A tryptophan lies among the helices that form the binding site on the target, hemerythrin-like protein PA1673 from Rhodospirillales. Phenylalanines, histidines and glutamates share this surface, making it partly aromatic and partly polar.

Target sequence: MPAWTESLSVGVPVLDEHHRHLFHLLATLDGMAGGSVGQDAVRSVFDDLNGYIAYHFAEEEAMMARADFPFLELHRHSHQTIAMRVADMSAELSMANVERVIRELHDFLVGWLVHHIEIEDFEYRPFLSGDK

Starting binder sequence: GLTPREKRRARALREAIEVKRVYVEGFDAIIAASGRMSGAEFARELRRLLRAYERAMRPIIRRYNA

This is the structural model for those sequences.
């Protein structure tokens, strides 16, 4: 399970804290995958995750907009694609598939999150924390 | 009008946006196929997309900063 480290810092403390919290939520989801957990508990974590992703994307996009980041609209599109995929996977949840859905969602988000930070988010560092 | 530096930067920016658009198209395709991939395969495909993107962007960034 990867975790947030300083090598993933985007130079904006509030956004780094958002990223750190996303890793925490993924660790929580991973812990649930190996256990006997009720659907209500899983759905609650999915709701927290979906809500936090939406919150984080909105804050990040607002900062990028204020900084006149040239790739804002393409970055926003990437956010929308991920949010839609997570929502679709969350909607598949049932008593019959809870362990599979947890595992698939966790693996998807872990694969995406580091890529997103290192590739897409690192691009805005010069604009948000310095010379454009 | 624009200085030579400003013209060079404007051209580089237009090129960078097109490269990013191609990256986003590849990203969308990988996400759409992700349900048919293992986690390792998904990560590998994203890394392949990254390497192609970085290779395309490198000369553009050099011109923007020149």
């Amino acid at each position: 399970m990867p975790a947030w480290t300083e090598s993933l810092s985007v130079g904006v403390p509030v956004l780094d804290e958002h990223h750190r919290h996303l890793f925490h939520l993924l660790a929580t989801l991973d812990g649930m995958a190996g256990g006997s957990v009720g659907q209500d508990a899983v759905r609650s974590v999915f709701d927290d995750l979906n809500g936090y992703i939406a919150y984080h994307f909105a804050e990040e996009e607002a900062m990028m907009a204020r900084a006149d980041f040239p790739f804002l609209e393409l970055h926003r599109h990437s956010h929308q694609t991920i949010a839609m995929r997570v929502a679709d996977m969350s909607a598949e949840l049932s008593m019959a598939n809870v362990e599979r859905v947890i595992r698939e969602l966790h693996d998807f988000l872990v694969g995406w999150l580091v890529h997103h930070i290192e590739i897409e988010d690192f691009e805005y560092r010069p604009f948000l924390s310095g010379d454009k | 009008g624009l200085t030579p530096r400003e013209k060079r930067r404007a051209r580089a920016l237009r090129e960078a946006i097109e490269v990013k658009r191609v990256y986003v198209e590849g990203f969308d395709a990988i996400i759409a196929a992700s349900g048919r991939m293992s986690g390792a395969e998904f990560a590998r495909e994203l890394r392949r997309l990254l390497r192609a993107y970085e290779r395309a962007m490198r000369p553009i960034i050099r011109r923007y900063n020149a």

The design is a 66-residue minibinder with two helices. Below, residues numbered up to 66 belong to the binder, and those from 70 onward, including the tryptophan W112, belong to the target. Each candidate is made from the baseline, the best design so far, and compared with it. All structures and outcomes are computed predictions, and none has been measured.

## Candidate 1: A16G, V24M, F27A

In helix 1, A16 touches target F71, V24 meets L74 and H77, and F27 lies against S78, T81, I82 and W112. Versus the baseline, the candidate is predicted to bind far worse. No reliable pose emerges. Losing the large ring is a plausible cause, although glycine may also weaken the helix.

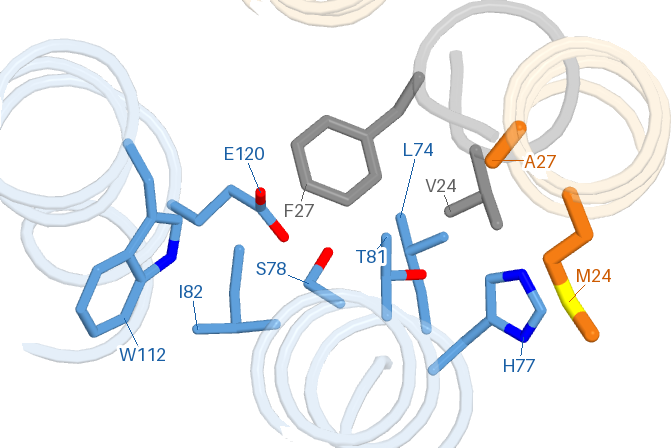
F27A and V24M near target L74, H77, I82 and W112, with old side chains gray, new ones orange and target residues blue. In every panel, a dashed line is a polar contact in that particular model; only those that persist from model to model count as bonds in the text.

## Candidate 2: G35P, A52I

Loop residue G35 grazes target R85, while A52 in helix 2 has no steady contact. According to the prediction, these mutations make the binder about equally good at holding the target. P35 rests against R85, but I31 loses I82, possibly offsetting the gain. The baseline stays.

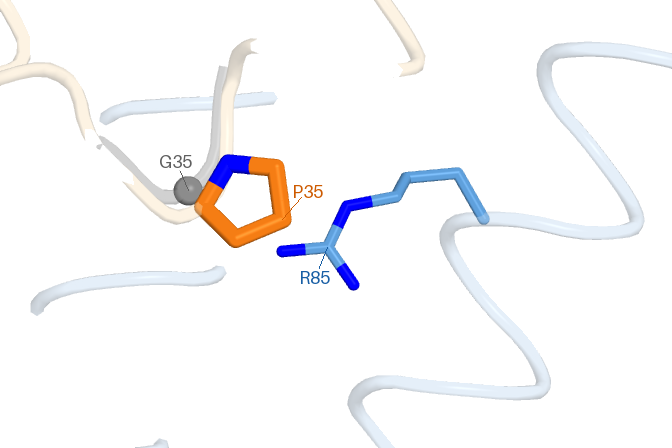
G35P beside target R85.

## Candidate 3: K20A, V24W, I31T

K20 touches target F71 and L74 and forms a salt bridge with E123. Further along helix 1, V24 meets L74 and H77, and I31 contacts T81, I82, R85 and F108. Modelled with the target, this variant seems a much weaker binder. Its placement is uncertain, and lost charge, crowding or reduced hydrophobic contact could each contribute.

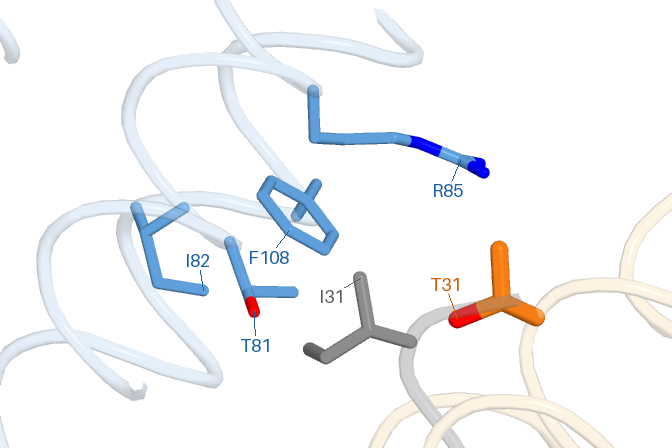
I31T among target T81, I82, R85 and F108.

## Candidate 4: I31E

This mutation alone replaces the isoleucine facing target T81, I82, R85 and F108. Against the baseline, I31E is expected to bind far worse, and no dependable complex results. Despite the positive R85 nearby, this patch probably needs a hydrophobic partner, since partly burying a carboxylate is costly.

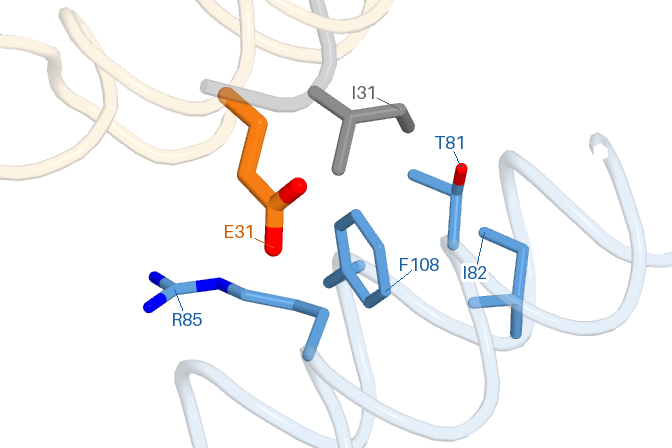
I31E with target T81, I82, R85 and F108.

## Candidate 5: V24L, F27S, D28Y

V24 contacts target L74 and H77, F27 covers the patch around I82 and W112, and D28 hydrogen-bonds to H77 and T81. The prediction makes this binder much worse at holding the target. With no trustworthy pose, the loss of aromatic packing and of the aspartate's hydrogen bonds both remain possible causes.

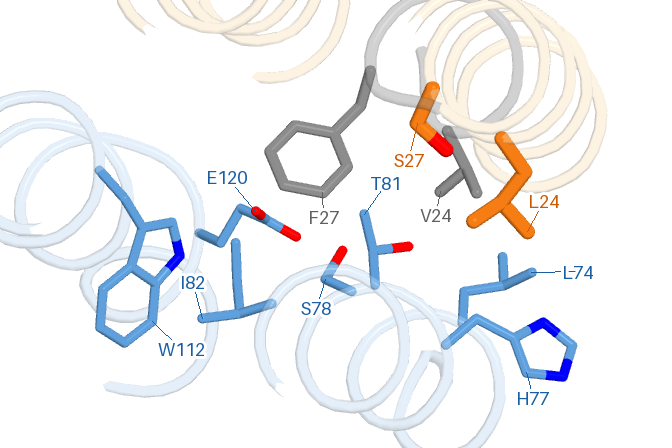
F27S and V24L near target L74, H77, I82 and W112.

## Candidate 6: Y23F, D28L, L46G

Y23 hydrogen-bonds to target H115 and E120, D28 does so to H77 and T81, and L46 in helix 2 touches H115. The modelled variant appears to be a far weaker binder and has no settled position. Two mutations remove hydrogen-bonding groups and the third removes a side chain, so the cause cannot be assigned.

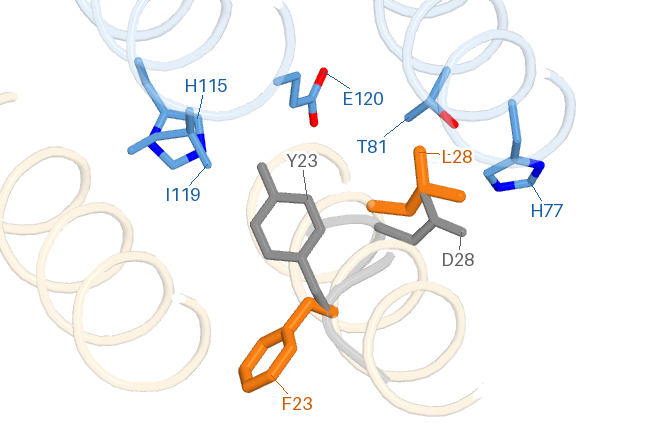
Y23F and D28L laid onto the baseline pose, near target H77, T81, H115 and E120.

## Candidate 7: K20R, F42H

K20 pairs with target E123 and touches F71 and L74, while F42 in helix 2 meets F108, G111 and W112. Versus the baseline, computed binding is far worse, and the pose is unresolved. Histidine may be too polar for that aromatic patch, or arginine may fit poorly despite keeping the charge.

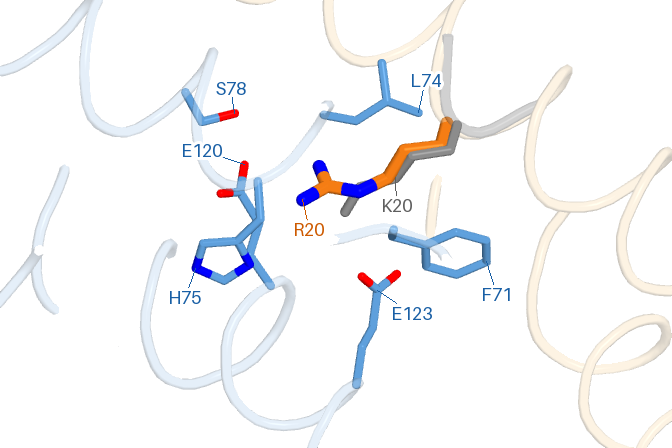
K20R near target F71, L74, E120 and E123.

## Candidate 8: Y23G, F27A

Y23 contacts target H115, I119 and E120, and F27, one turn away, reaches I82 and W112. According to the prediction, the mutations leave the binder far less able to hold the target. No convincing pose remains, probably because helix 1 loses much of its central contact surface.

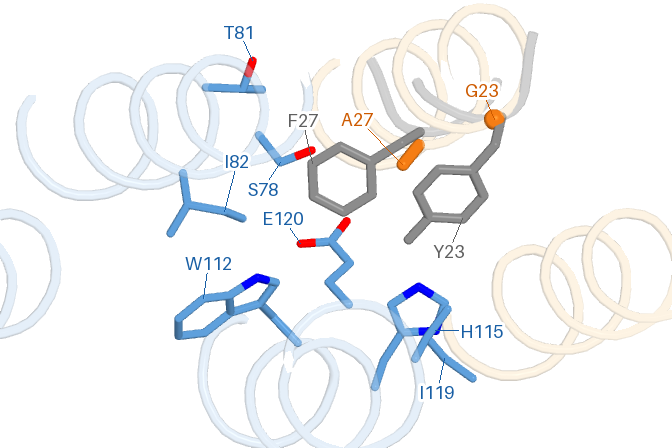
F27A and Y23G overlaid on the baseline pose, with target I82, W112, H115 and E120.

## Candidate 9: L13I, L46T

L13 rests on P70 in a target loop, and L46 touches H115. In the model, this variant seems a weaker binder, with uncertain placement. Both replacements branch close to the backbone, which may suit these helical positions less well than leucine does.

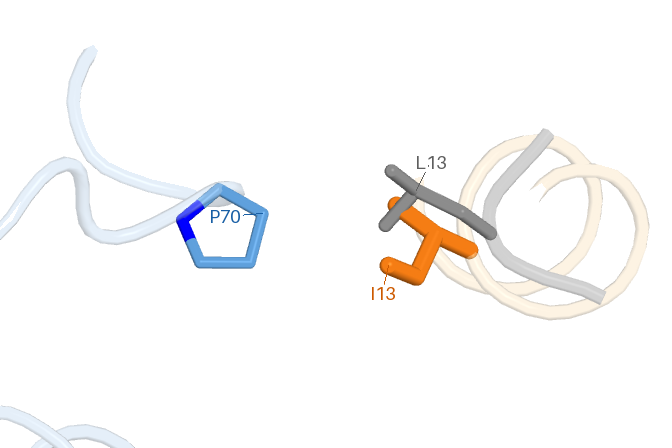
L13I beside target P70.

## Candidate 10: A43R, L46Y, I61F

Of these helix 2 residues, only L46 has a steady partner, target H115. Compared with the baseline, the candidate is predicted to bind far better. R43 reaches G111, Y46 lies against W112 and H115, and F61 meets F71.

Elsewhere, K20 gains a salt bridge with E120, L50 reaches H115 and E54 reaches I119, while Y23 releases H115 and I119 and I31 releases I82. New aromatic contacts at both ends of the helix plausibly contribute, though no mutation is isolated. All three enter the baseline.

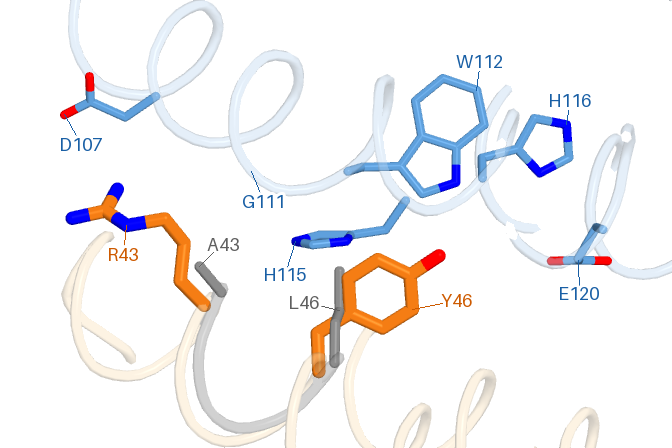
L46Y and A43R near target G111, W112 and H115.

## Candidate 11: I17L, I60L

I17 in helix 1 touches target F71, and I60 in helix 2 has no regular partner. By the prediction, the mutations make the binder better at holding the target. The contacts are unchanged and do not explain the gain, although leucine's greater preference for helices might. Both are carried forward.

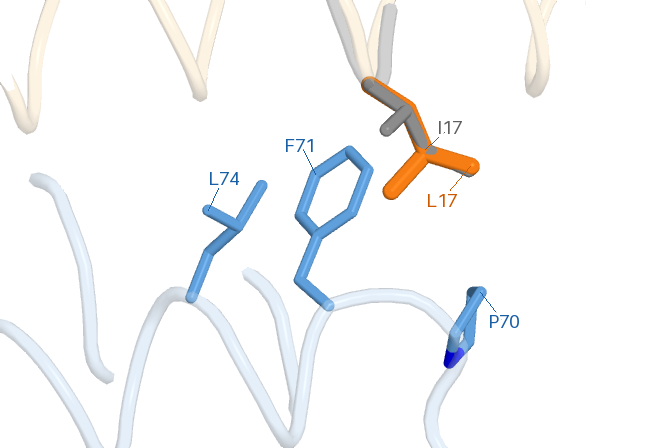
I17L near target P70, F71 and L74.

## Candidate 12: A33G, Y46L

A33 in helix 1 makes no lasting contact, whereas Y46 meets target W112 and H115. Modelled in complex, the variant looks like a much weaker binder. L46 keeps only H115, and the contacts gained by K20, L50 and E54 in candidate 10 disappear. This suggests that the tyrosine helps seat the binder, though G33 may also destabilize its helix.

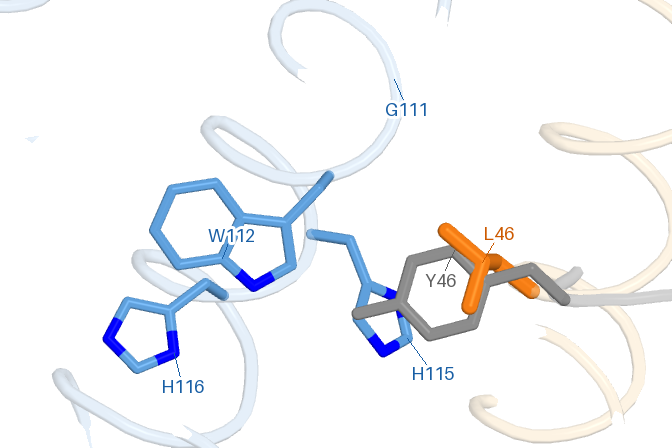
Y46L beside target W112 and H115.

## Candidate 13: R9W, L17M

In helix 1, R9 hydrogen-bonds to the backbone of target K132, and L17 touches F71. Versus the baseline, the candidate is expected to bind worse. W9 finds no steady partner, while M17 keeps F71 and adds L74. That addition may not repay the lost hydrogen bond or the cost of ordering a flexible methionine.

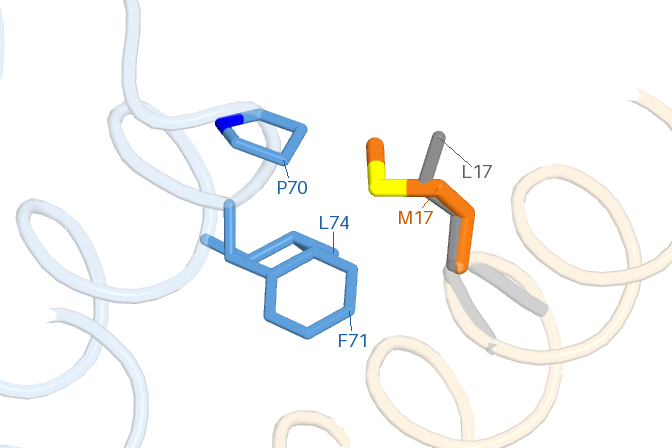
L17M with target P70, F71 and L74.

## Candidate 14: N65M

N65, near the end of helix 2, has no stable target contact. The prediction has N65M improving the binder's hold. M65 lies against target P126 and F127, F61 now reaches both, and Y64 meets F127. A nonpolar side chain apparently helps the whole helix end settle onto this hydrophobic patch. The mutation joins the baseline.

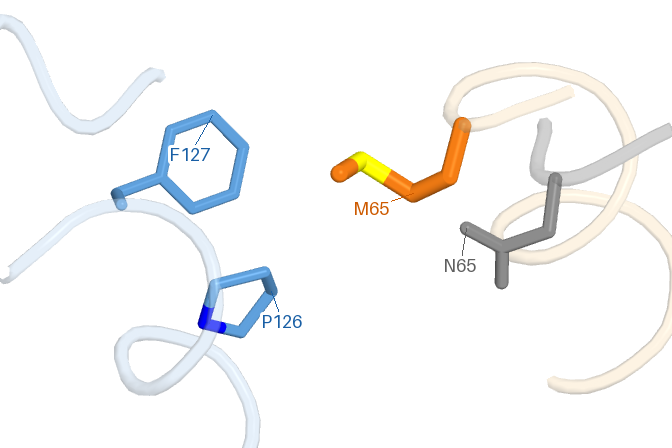
N65M beside target P126 and F127.

## Candidate 15: R21F, S34M

In helix 1, R21 touches target L74 and S34 hydrogen-bonds to R85. The modelled variant is seemingly a weaker binder. F21 keeps L74, and M34 trades the hydrogen bond for packing against R85 and F108. F27 loses S78 and R43 loses G111, suggesting that the replacements disturb the wider fit.

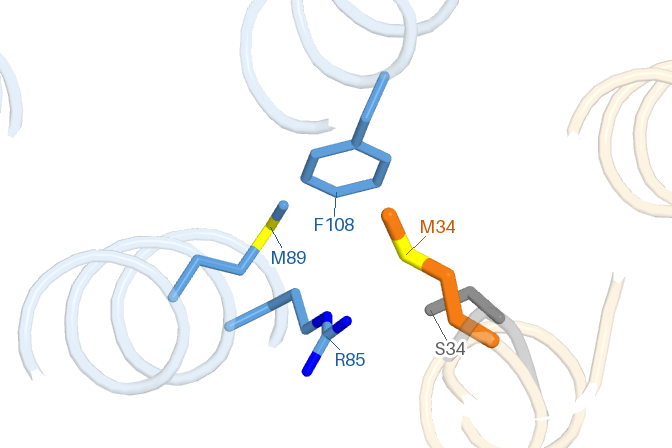
S34M near target R85, M89 and F108.

## Candidate 16: Y23N, F27S, G35Y

Y23 hydrogen-bonds to target E120, F27 occupies the W112 patch, and G35 brushes R85. Relative to the baseline, predicted binding is far worse, with no reliable pose. The contacts added along helix 2 apparently cannot compensate for losing both rings, although the loop mutation may contribute.

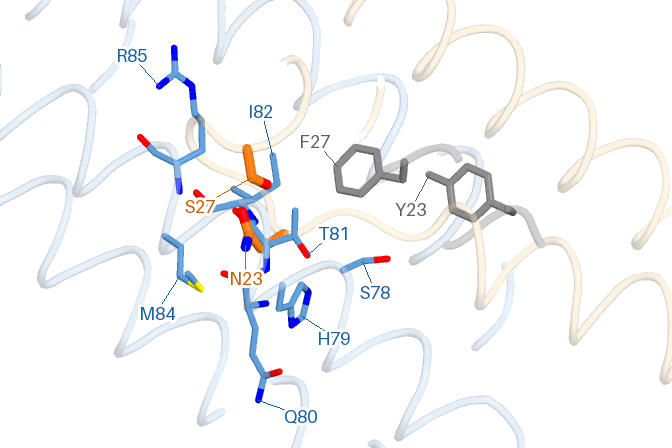
F27S and Y23N laid onto the baseline pose, near target S78, T81, I82 and R85.

## Candidate 17: R21Y, Y46N

R21 contacts target L74, and Y46 contacts W112 and H115. According to the prediction, these mutations greatly weaken the binder's hold. Y21 only skims L74, N46 exchanges the ring contacts for a hydrogen bond to the G111 backbone, and F27 loses S78. As in candidate 12, losing Y46 is a likely but unisolated cause.

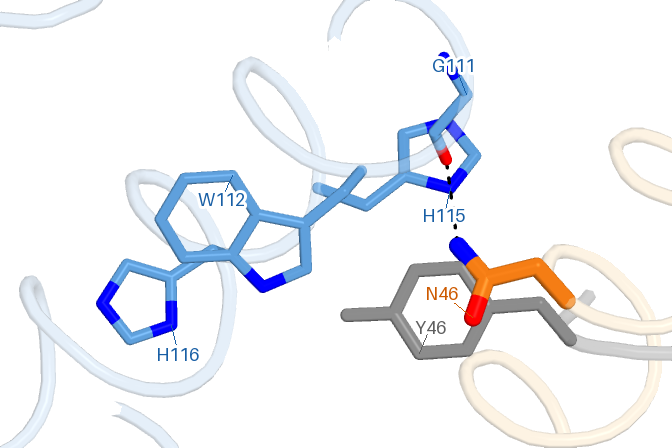
Y46N near target G111, W112 and H115.

## Candidate 18: K20H, D28T, M57F

K20 forms salt bridges with target E120 and E123, D28 hydrogen-bonds to H77 and T81, and M57 in helix 2 touches F71. As modelled, the variant seems a far weaker binder. H20 still touches F71 and L74 but forms no salt bridge, T28 bonds only to T81, and Y64 loses F127. F57 adds contact with E123, which probably cannot replace the lost polar pairings.

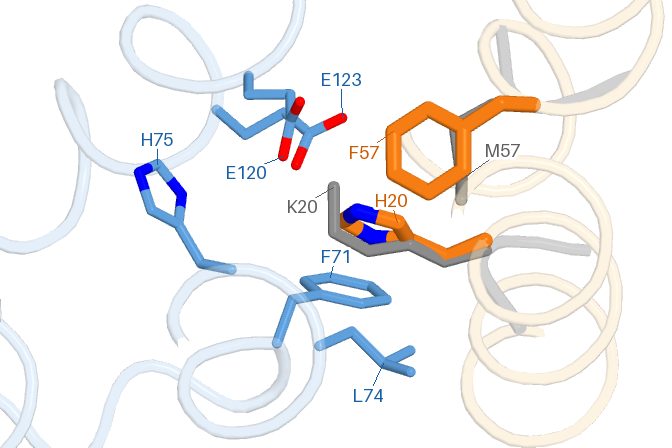
K20H and M57F with target F71, L74, E120 and E123.

## Candidate 19: L13Q

L13 lies against target P70 at the edge of the site. Versus the baseline, L13Q is predicted to bind worse. Q13 still touches P70, but E54 loses I119 and M57 loses F71. A polar amide is probably a poorer partner for the proline ring.

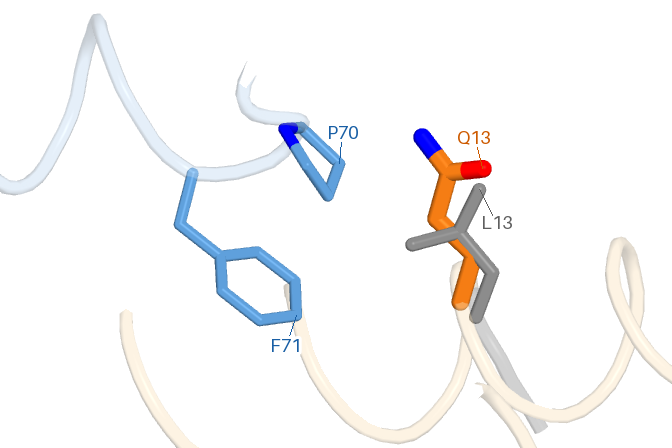
L13Q near target P70 and F71.

## The resulting design and the target's preferences

The best design overall is candidate 14, which carries I17L, A43R, L46Y, I60L, I61F and N65M. It is predicted to bind far better than the starting design, and its interface is modelled with confidence.

Final binder sequence: GLTPREKRRARALREALEVKRVYVEGFDAIIAASGRMSGAEFRREYRRLLRAYERAMRPLFRRYMA

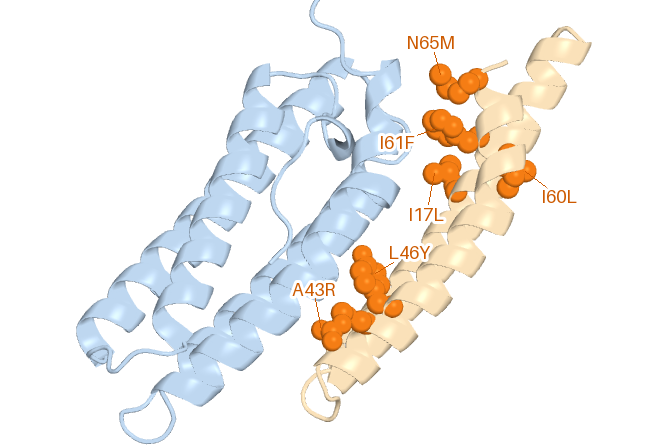
The final complex, with the target pale blue, the binder pale orange and side chains that differ from the start as orange spheres.

The predictions favor aromatic side chains around target W112, supplied by binder F27 and Y46, with hydrophobic I31 and F42 against target F108. At the other end, they favor nonpolar residues: L13 and L17 against target P70 and F71, and F61 and M65 against P126 and F127. The preferred polar arrangement keeps a positive K20 near target E120 and E123, with hydrogen bonds from Y23 to E120, D28 to H77 and T81, and S34 to R85.

The evidence is most direct at binder positions 13, 31 and 65, where mutations are tested alone, and the other preferences are inferred from combinations. The predictions argue against glutamate at 31, glutamine at 13, small replacements for the rings at 23, 27 and 46, and trading established salt bridges or hydrogen bonds for extra bulk.